The target is a helix-turn-helix type 11 domain-containing protein from Cupriavidus, which may be shown here as only one domain of the full protein.

Target sequence: MTKTIRKMKNAWTTDELDILRANWGNGTPIKDWMHLLPSRSHSGIQARAREIGLGSRGKVSRIGRSITWKLICKLLADGKPRSTKEVAEEIEISRRSIDHCMRLMHGKGIRVGDWGPQGLDGVRSRLWILGFGPDVPRPPTPSRAERASRRWREIKKDPVRLAIRTARLRLKTAEQKGLLIRRDPAAAWF

The binder is a minibinder of 63 residues, two helices joined by a short loop.

Starting binder sequence: SDEEAREEMLSELSEYAALIRESLQLLRDNINSPKGSPEKQMMIIDAISEYLNEMEATIKEYS

Co-folded model of the target and the binder:
Amino acid sequence: MTKTIRKMKNAWTTDELDILRANWGNGTPIKDWMHLLPSRSHSGIQARAREIGLGSRGKVSRIGRSITWKLICKLLADGKPRSTKEVAEEIEISRRSIDHCMRLMHGKGIRVGDWGPQGLDGVRSRLWILGFGPDVPRPPTPSRAERASRRWREIKKDPVRLAIRTARLRLKTAEQKGLLIRRDPAAAWF
Amino acid sequence: SDEEAREEMLSELSEYAALIRESLQLLRDNINSPKGSPEKQMMIIDAISEYLNEMEATIKEYS
């Protein structure tokens, strides 16, 4: 009673397609995982990925093999979420290179694990962690009214800033009244 | 087809050549940085060696 290894016809099985999808985008060279597809050649794997629209593996494969990616993984291995800026500073590689790598590897070994503090413009930085799975959702962006209210509260905490802003508003109001005052009959006695 | 296989080999070799070029630039930058690290320099050198080994393996695979 011998199990026969069935030679695969040209049709790809569901199991084979699952293996292909799982490994195509993770930056691992095909030669390192093609043993999981023993009936398929290297070129057959590439042809099938093309047919089902997995896209180009070239840039993702190169980035996943790069020393830049290895350094990012080494840094993020401690589980501490970091922004692109923090990663670039710590491993001393340009922010552009780190951002490029994060964009290409997003969903392929790295994800958004947290969000940074809200800046004055209401924008939060993504904080990256290693792993597969869903990103932590971005916190809601405050409305224009909410941002203005927050700025006002910050100004109120500083008496000097509050006094300066109050004086500016009074000056602006006086200018508006001054436009009416500049049309005042007093200018006429000249 | 043989043409598709050759095209893939050339593409893989080009990818490794690009990786080596990028790694050499990173190595130069680290050597010239006041905060440069022998540990990072050795990691970059080891990566370059690995890329060269992969190019040789690619040539052998498609030959």
């Amino acid at each position: 009673m011998t199990k026969t290894i069935r030679k695969m016809k040209n049709a790809w099985t569901t199991d084979e397609l699952d293996i292909l999808r799982a490994n195509w985008g993770n930056g691992t060279p095909i030669k390192d995982w093609m043993h999981l597809l023993p009936s398929r050649s290297h070129s057959g794997i590439q042809a099938r990925a093309r047919e089902i629209g997995l896209g180009s593996r070239g840039k993702v494969s190169r980035i996943g093999r790069s020393i830049t990616w290895k350094l990012i993984c080494k840094l993020l291995a401690d589980g501490k979420p970091r922004s692109t800026k923090e990663v670039a500073e710590e491993i001393e590689i340009s922010r552009r290179s780190i951002d490029h790598c994060m964009r290409l590897m997003h969903g392929k070994g790295i994800r958004v694990g947290d969000w940074g503090p809200q800046g004055l413009d209401g924008v939060r930085s993504r904080l990256w962690i290693l792993g597969f799975g869903p990103d932590v959702p971005r916190p809601p962006t405050p409305s224009r009214a909410e941002r203005a209210s927050r700025r006002w509260r910050e100004i109120k905490k500083d008496p000097v800033r509050l006094a300066i802003r109050t004086a500016r508003l009074r000056l602006k109001t006086a200018e508006q009244k001054g436009l009416l005052i500049r049309r005042d009959p007093a200018a006429a006695w000249f | 087809s043989d043409e598709e296989a050759r095209e893939e080999m050339l593409s893989e070799l080009s990818e490794y050549a690009a990786l080596i070029r990028e790694s050499l630039q990173l190595l130069r930058d680290n050597i010239n940085s006041p905060k440069g690290s022998p540990e990072k320099q050795m990691m970059i050198i080891d990566a370059i060696s690995e890329y060269l080994n992969e190019m040789e393996a690619t040539i052998k695979e498609y030959s």

Everything said here about structure and binding comes from computation; no assay stands behind it.

Helix-turn-helix domains commonly bind DNA, and the site in question has the basic character that suits such a role. Target residues K31, R50, R57, R62, R65, K70 and K74 supply positive charge. Among them lie the greasy side chains of I67, L71, I91 and I93, with the polar H42, S43 and Q46 toward one side and a lone acid, E92, in a loop. The starting binder meets this surface with both helices. Its acids E12, E15, E39, E50 and E54 form modelled salt bridges with target arginines and lysines, while L19, L26, M43 and A47 supply nonpolar contact.

The first design carries the mutation Y51A. Y51 sits in the binder's second helix, where its side chain hydrogen-bonds to the target backbone at R65 and I67. If the binder is given Y51A, it will likely bind the target far worse, so the parent sequence stays as it is. The model offers no trustworthy placement for A51. Alanine has no hydroxyl group and almost no bulk, so the likely cost is the loss of those hydrogen bonds.

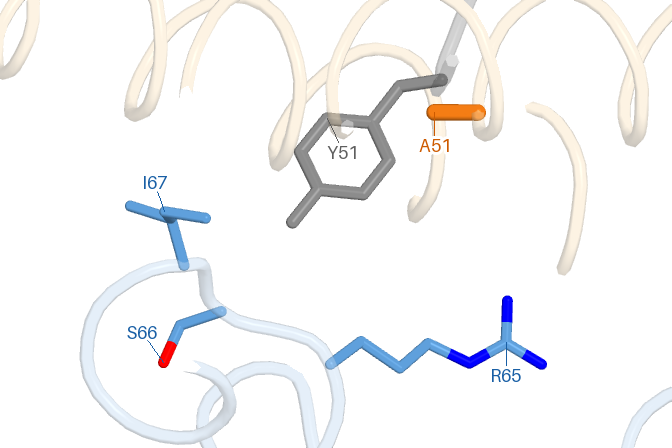
Close-up of Y51A near target residues R65, S66 and I67, with the old side chain in gray, the new one in orange and the target in blue. Each close-up shows one of several predicted models, with close polar atoms joined by dashes; the discussion ignores those that don't recur across predictions.

The next design changes L19 to methionine, L19M. L19 lies in the first helix, against target residues R62, R65 and S66. With L19M, the binder likely ranks below the parent sequence, which is kept. The position of M19 is not reliably predicted. Both side chains are nonpolar, so polarity does not explain the result; methionine's greater flexibility may make it a less settled partner here.

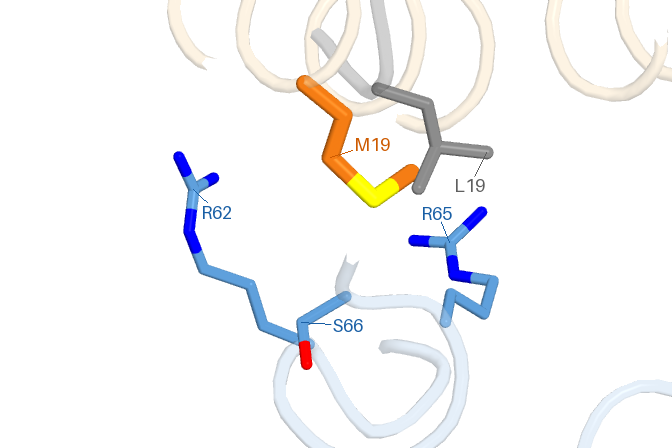
Close-up of L19M beside target residues R62, R65 and S66.

K35D reverses a charge in the loop between the helices, where K35 rests against the target's E92. The K35D variant, set against the parent sequence, is predicted to be a weaker binder, and it is not carried forward. D35 keeps only a marginal contact with E92. Lysine and glutamate attract, whereas two acids repel, which probably accounts for the loss.

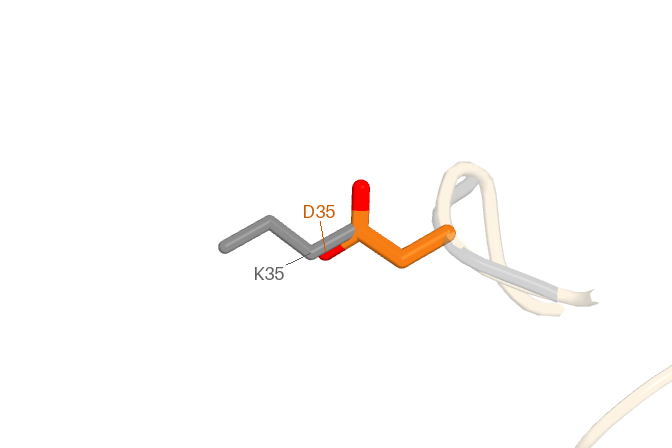
Close-up of K35D, with the earlier binder laid onto the new pose and no target residue near enough to be drawn.

E50Y replaces an acid in the second helix that forms a salt bridge with the target's K70. Under E50Y, interaction with the target is predicted to be disfavoured, and the parent sequence remains unchanged. No dependable pose emerges for Y50. Tyrosine brings an aromatic ring but no negative charge, so it cannot replace the salt bridge with K70.

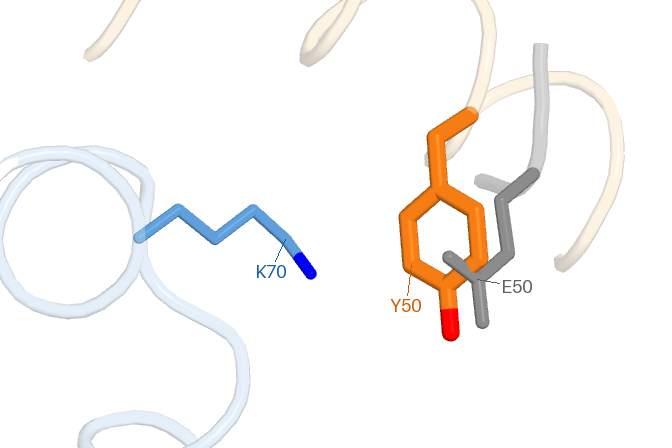
Close-up of E50Y beside target residue K70.

N30S falls near the end of the first helix, at a residue with no steady contact with the target. N30S counts as a predicted winner for binding, and S30 enters the parent sequence. The new serine has no steady target contact either. The one recorded gain is elsewhere, where the binder's K40 now lies against L71. The contacts do not show how the mutation brings about the improvement.

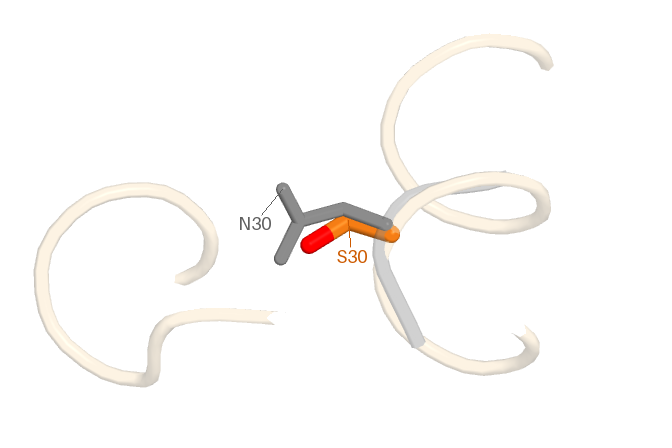
Close-up of N30S, with the earlier binder laid onto the new pose and no target residue near enough to be drawn.

M43K places a charge in the second helix, where M43 lies against the target's L71 and K74. Introducing M43K is predicted to lower the binder's affinity for the target, and M43 is retained. K43 ends up close to K74, and the contact between K40 and L71 disappears, although E8 gains one with Q46. Repulsion between two lysines is the likely reason.

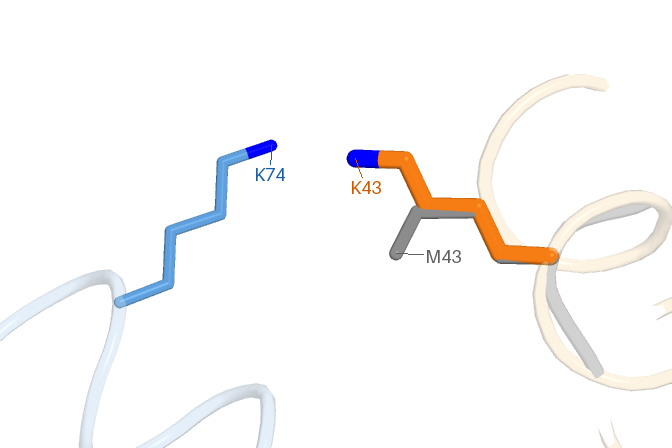
Close-up of M43K near target residue K74, with the earlier binder laid onto the new pose.

The following design pairs E7K with M43F. E7, in the first helix, has no steady target contact; M43 still touches L71 and K74. If the binder is given both mutations, it will likely bind the target better, and K7 and F43 join the parent sequence. F43 reaches I67, K70, L71 and K74, while K7 touches nothing steadily. Around I67, the binder's E22, S23 and L26 gain contacts and A47 loses its own. The broader nonpolar surface of phenylalanine plausibly helps, but the pair was changed together, so the share owed to E7K is unknown.

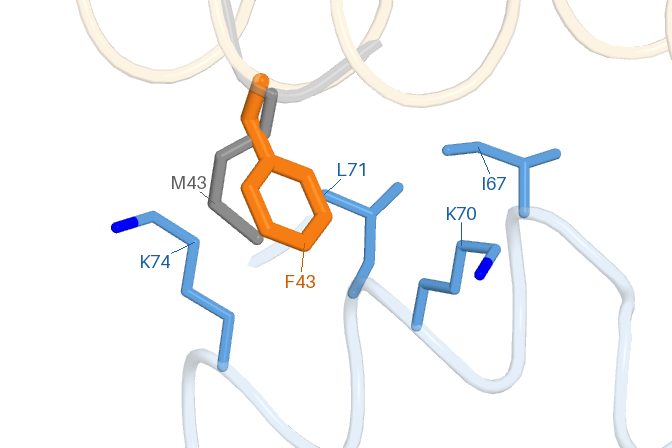
Close-up of M43F among target residues I67, K70, L71 and K74, with the earlier binder laid onto the new pose.

S23F and I44Y enlarge two side chains at once, one in each helix. Both S23 and I44 lie against the target's I67. With S23F and I44Y, the binder likely ranks far below the parent sequence, which is kept. Neither new side chain has a confident position. Two bulky rings converging on one isoleucine may crowd the interface, though this design cannot say which mutation does more harm.

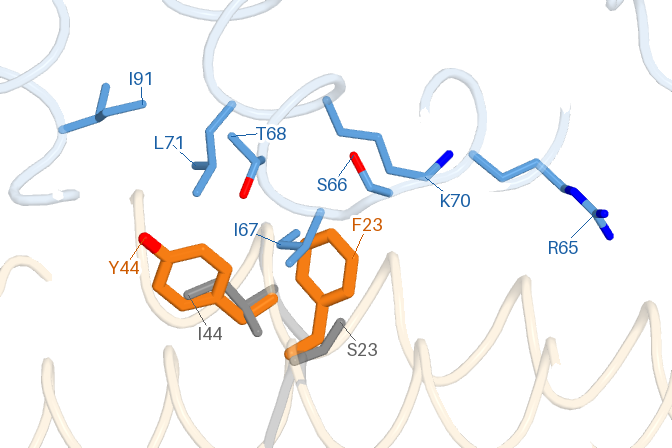
Close-up of S23F and I44Y, laid onto the earlier design's pose, around target residues including R65, I67, K70 and L71.

K35Y and F43R come next. K35 touches E92 from the loop, and F43 covers I67, K70, L71 and K74. The doubly mutated variant, set against the parent sequence, is predicted to be a far weaker binder, and both original residues stay. Y35 has only a glancing contact with E92, and R43 touches K74 alone, a residue of like charge. E22, S23 and L26 all lose I67, while A47 regains it and E15 forms a salt bridge with R62. Bringing arginine up to a lysine is a likely contributor, but the loss belongs to the pair.

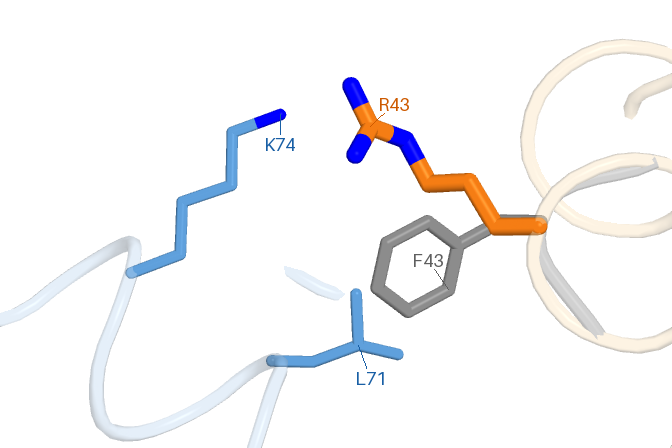
Close-up of F43R near target residues L71 and K74, with the earlier binder laid onto the new pose.

F43I and Y51L both alter the second helix. F43 has the four contacts just described; Y51 hydrogen-bonds to the backbone of R65 and I67 and also lies against R65 and K70. Under these two mutations, interaction with the target is predicted to be strongly disfavoured, and the parent sequence stands. Neither replacement is placed with confidence. Leucine cannot make tyrosine's hydrogen bonds, which probably matters, while the effect of F43I cannot be separated.

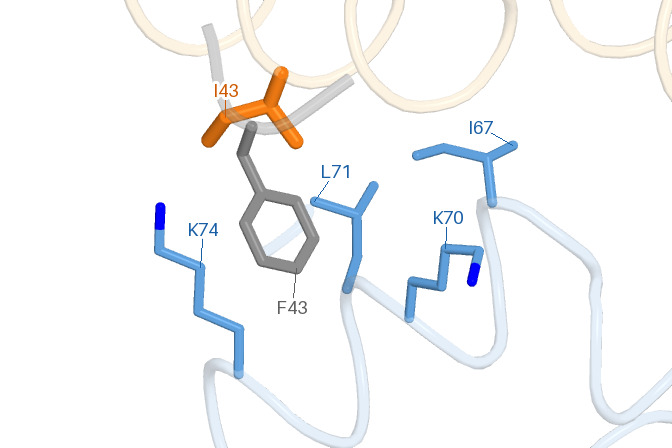
Close-up of F43I among target residues I67, K70, L71 and K74.

E4Y and S23F change two residues of the first helix. E4 has a slight contact with the target's R50, and S23 lies against I67. The pair counts as a heavy predicted loser for binding, and neither mutation is kept. Both new side chains lack a credible pose. A large ring in place of a small serine beside I67 may again be hard to fit, but E4Y also removes a negative charge near an arginine, so the blame stays shared.

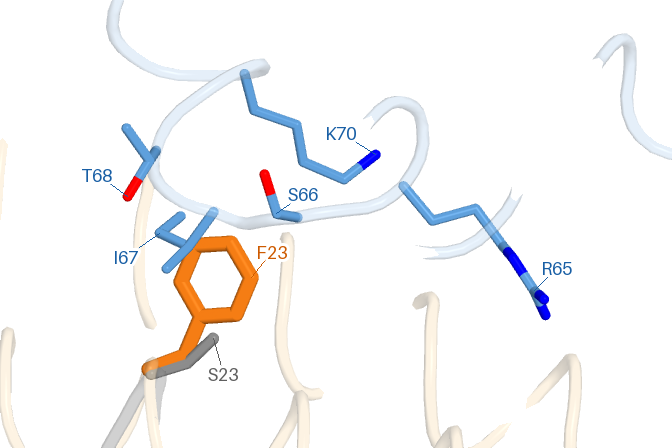
Close-up of S23F, laid onto the earlier design's pose, near target residues R65, S66, I67, T68 and K70.

L19F returns to the first helix, where L19 now touches R65 and S66. Introducing L19F is predicted to raise the binder's affinity for the target, and F19 enters the parent sequence. The ring contacts R62 as well as R65 and S66. This comes despite the loss of E12's salt bridge and Y16's hydrogen bond, both to R65, and of E22's contact with I67. A larger aromatic surface, able to lie against arginine side chains, is the probable advantage.

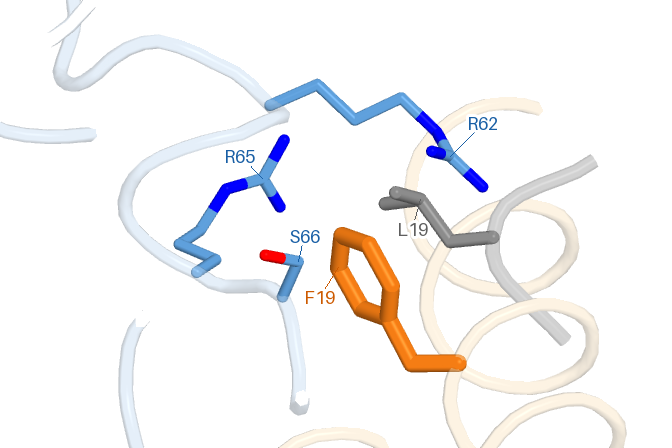
Close-up of L19F beside target residues R62, R65 and S66.

Y62S affects the end of the second helix, where Y62 hydrogen-bonds to the target's H42 and lies against it. If the binder is given Y62S, it will likely bind the target about as well as before; the parent sequence keeps Y62. S62 has no steady target contact, and two salt bridges, E4 with R50 and E54 with K31, also vanish. The contacts do not explain why these losses cost so little.

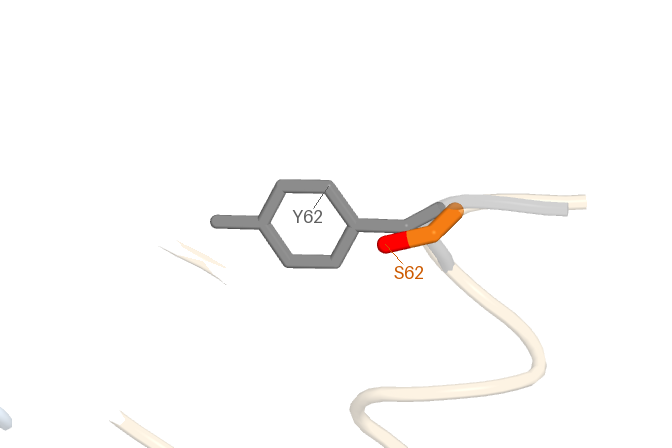
Close-up of Y62S, with the earlier binder laid onto the new pose and no target residue near enough to be drawn.

S23D tests the serine beside I67 on its own. With S23D, the binder likely ranks far below the parent sequence, and S23 remains. No reliable position is found for D23. A charged group gains nothing from a nonpolar isoleucine, which is the likeliest objection to it.

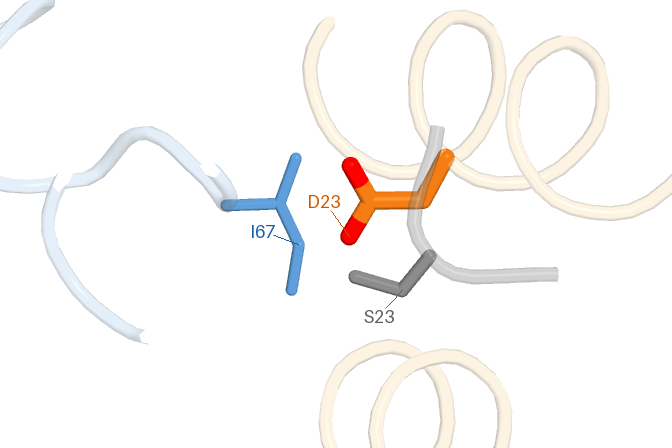
Close-up of S23D beside target residue I67.

K35Y and Y51N are introduced together. K35 now has only a faint contact with E92, while Y51 keeps its backbone hydrogen bonds to R65 and I67 and its contacts with R65 and K70. The variant, set against the parent sequence, is predicted to be a far weaker binder, and neither mutation is adopted. Both new residues are left without a confident pose. Asparagine is polar but shorter than tyrosine and has no ring, so polarity alone may not suffice at position 51; K35Y may add to the loss.

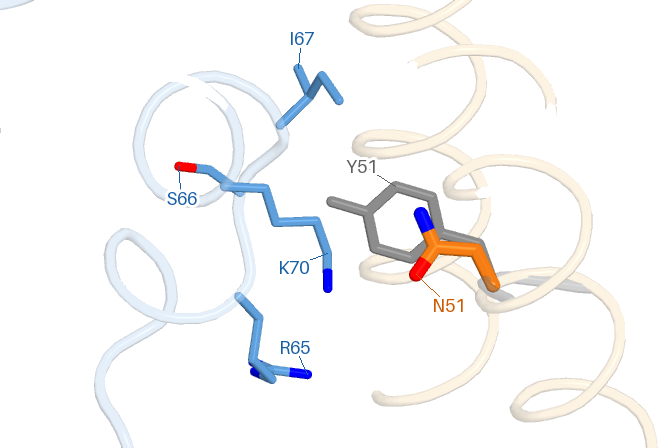
Close-up of Y51N, laid onto the earlier design's pose, near target residues R65, S66, I67 and K70.

F43M and Y51A again change two neighbours on the second helix. F43 lies against K70, L71 and K74, and Y51 has the contacts just given. Under this pair, interaction with the target is predicted to be strongly disfavoured, and the parent sequence is unchanged. Neither residue is confidently placed. Y51A alone was predicted to be very harmful in the starting binder, so it may account for much of the loss; what F43M adds is not resolved.

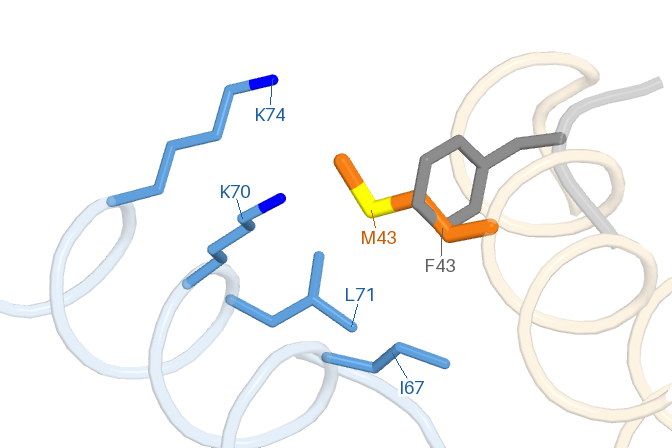
Close-up of F43M among target residues I67, K70, L71 and K74.

The best design overall is therefore the one that carries E7K, L19F, N30S and M43F, and it is predicted to bind far better than the starting binder.

Final binder sequence: SDEEARKEMLSELSEYAAFIRESLQLLRDSINSPKGSPEKQMFIIDAISEYLNEMEATIKEYS

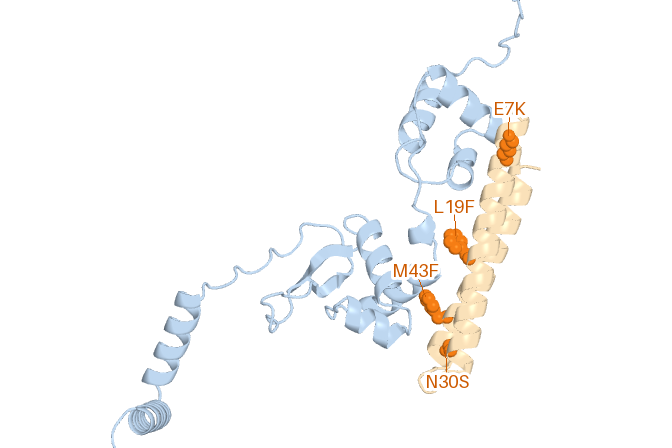
The whole final complex, with the target in pale blue, the binder in pale orange and the side chains that differ from the start shown as orange spheres.

What the predictions favor for this target is a binder with a small nonpolar core framed by acids. Position 51 calls for tyrosine, whose side chain bonds to the backbone of R65 and I67; alanine alone fares far worse, and leucine and asparagine fail in company. Position 19 favors phenylalanine against R62, R65 and S66, over leucine and methionine. Position 43 suits a broad nonpolar side chain, phenylalanine in the best design, near K70, L71 and K74; lysine is unfavorable there, and arginine does badly within a pair. Position 23 should stay small and uncharged beside I67. Acids belong opposite the basic residues, as with E50 and K70, E39 and K74, or E54 and K31, though only E50 was tested alone. Near E92, an added acid is best avoided. Position 62 is more forgiving, and the gain from N30S is a reminder that a helpful mutation need not touch the target at all.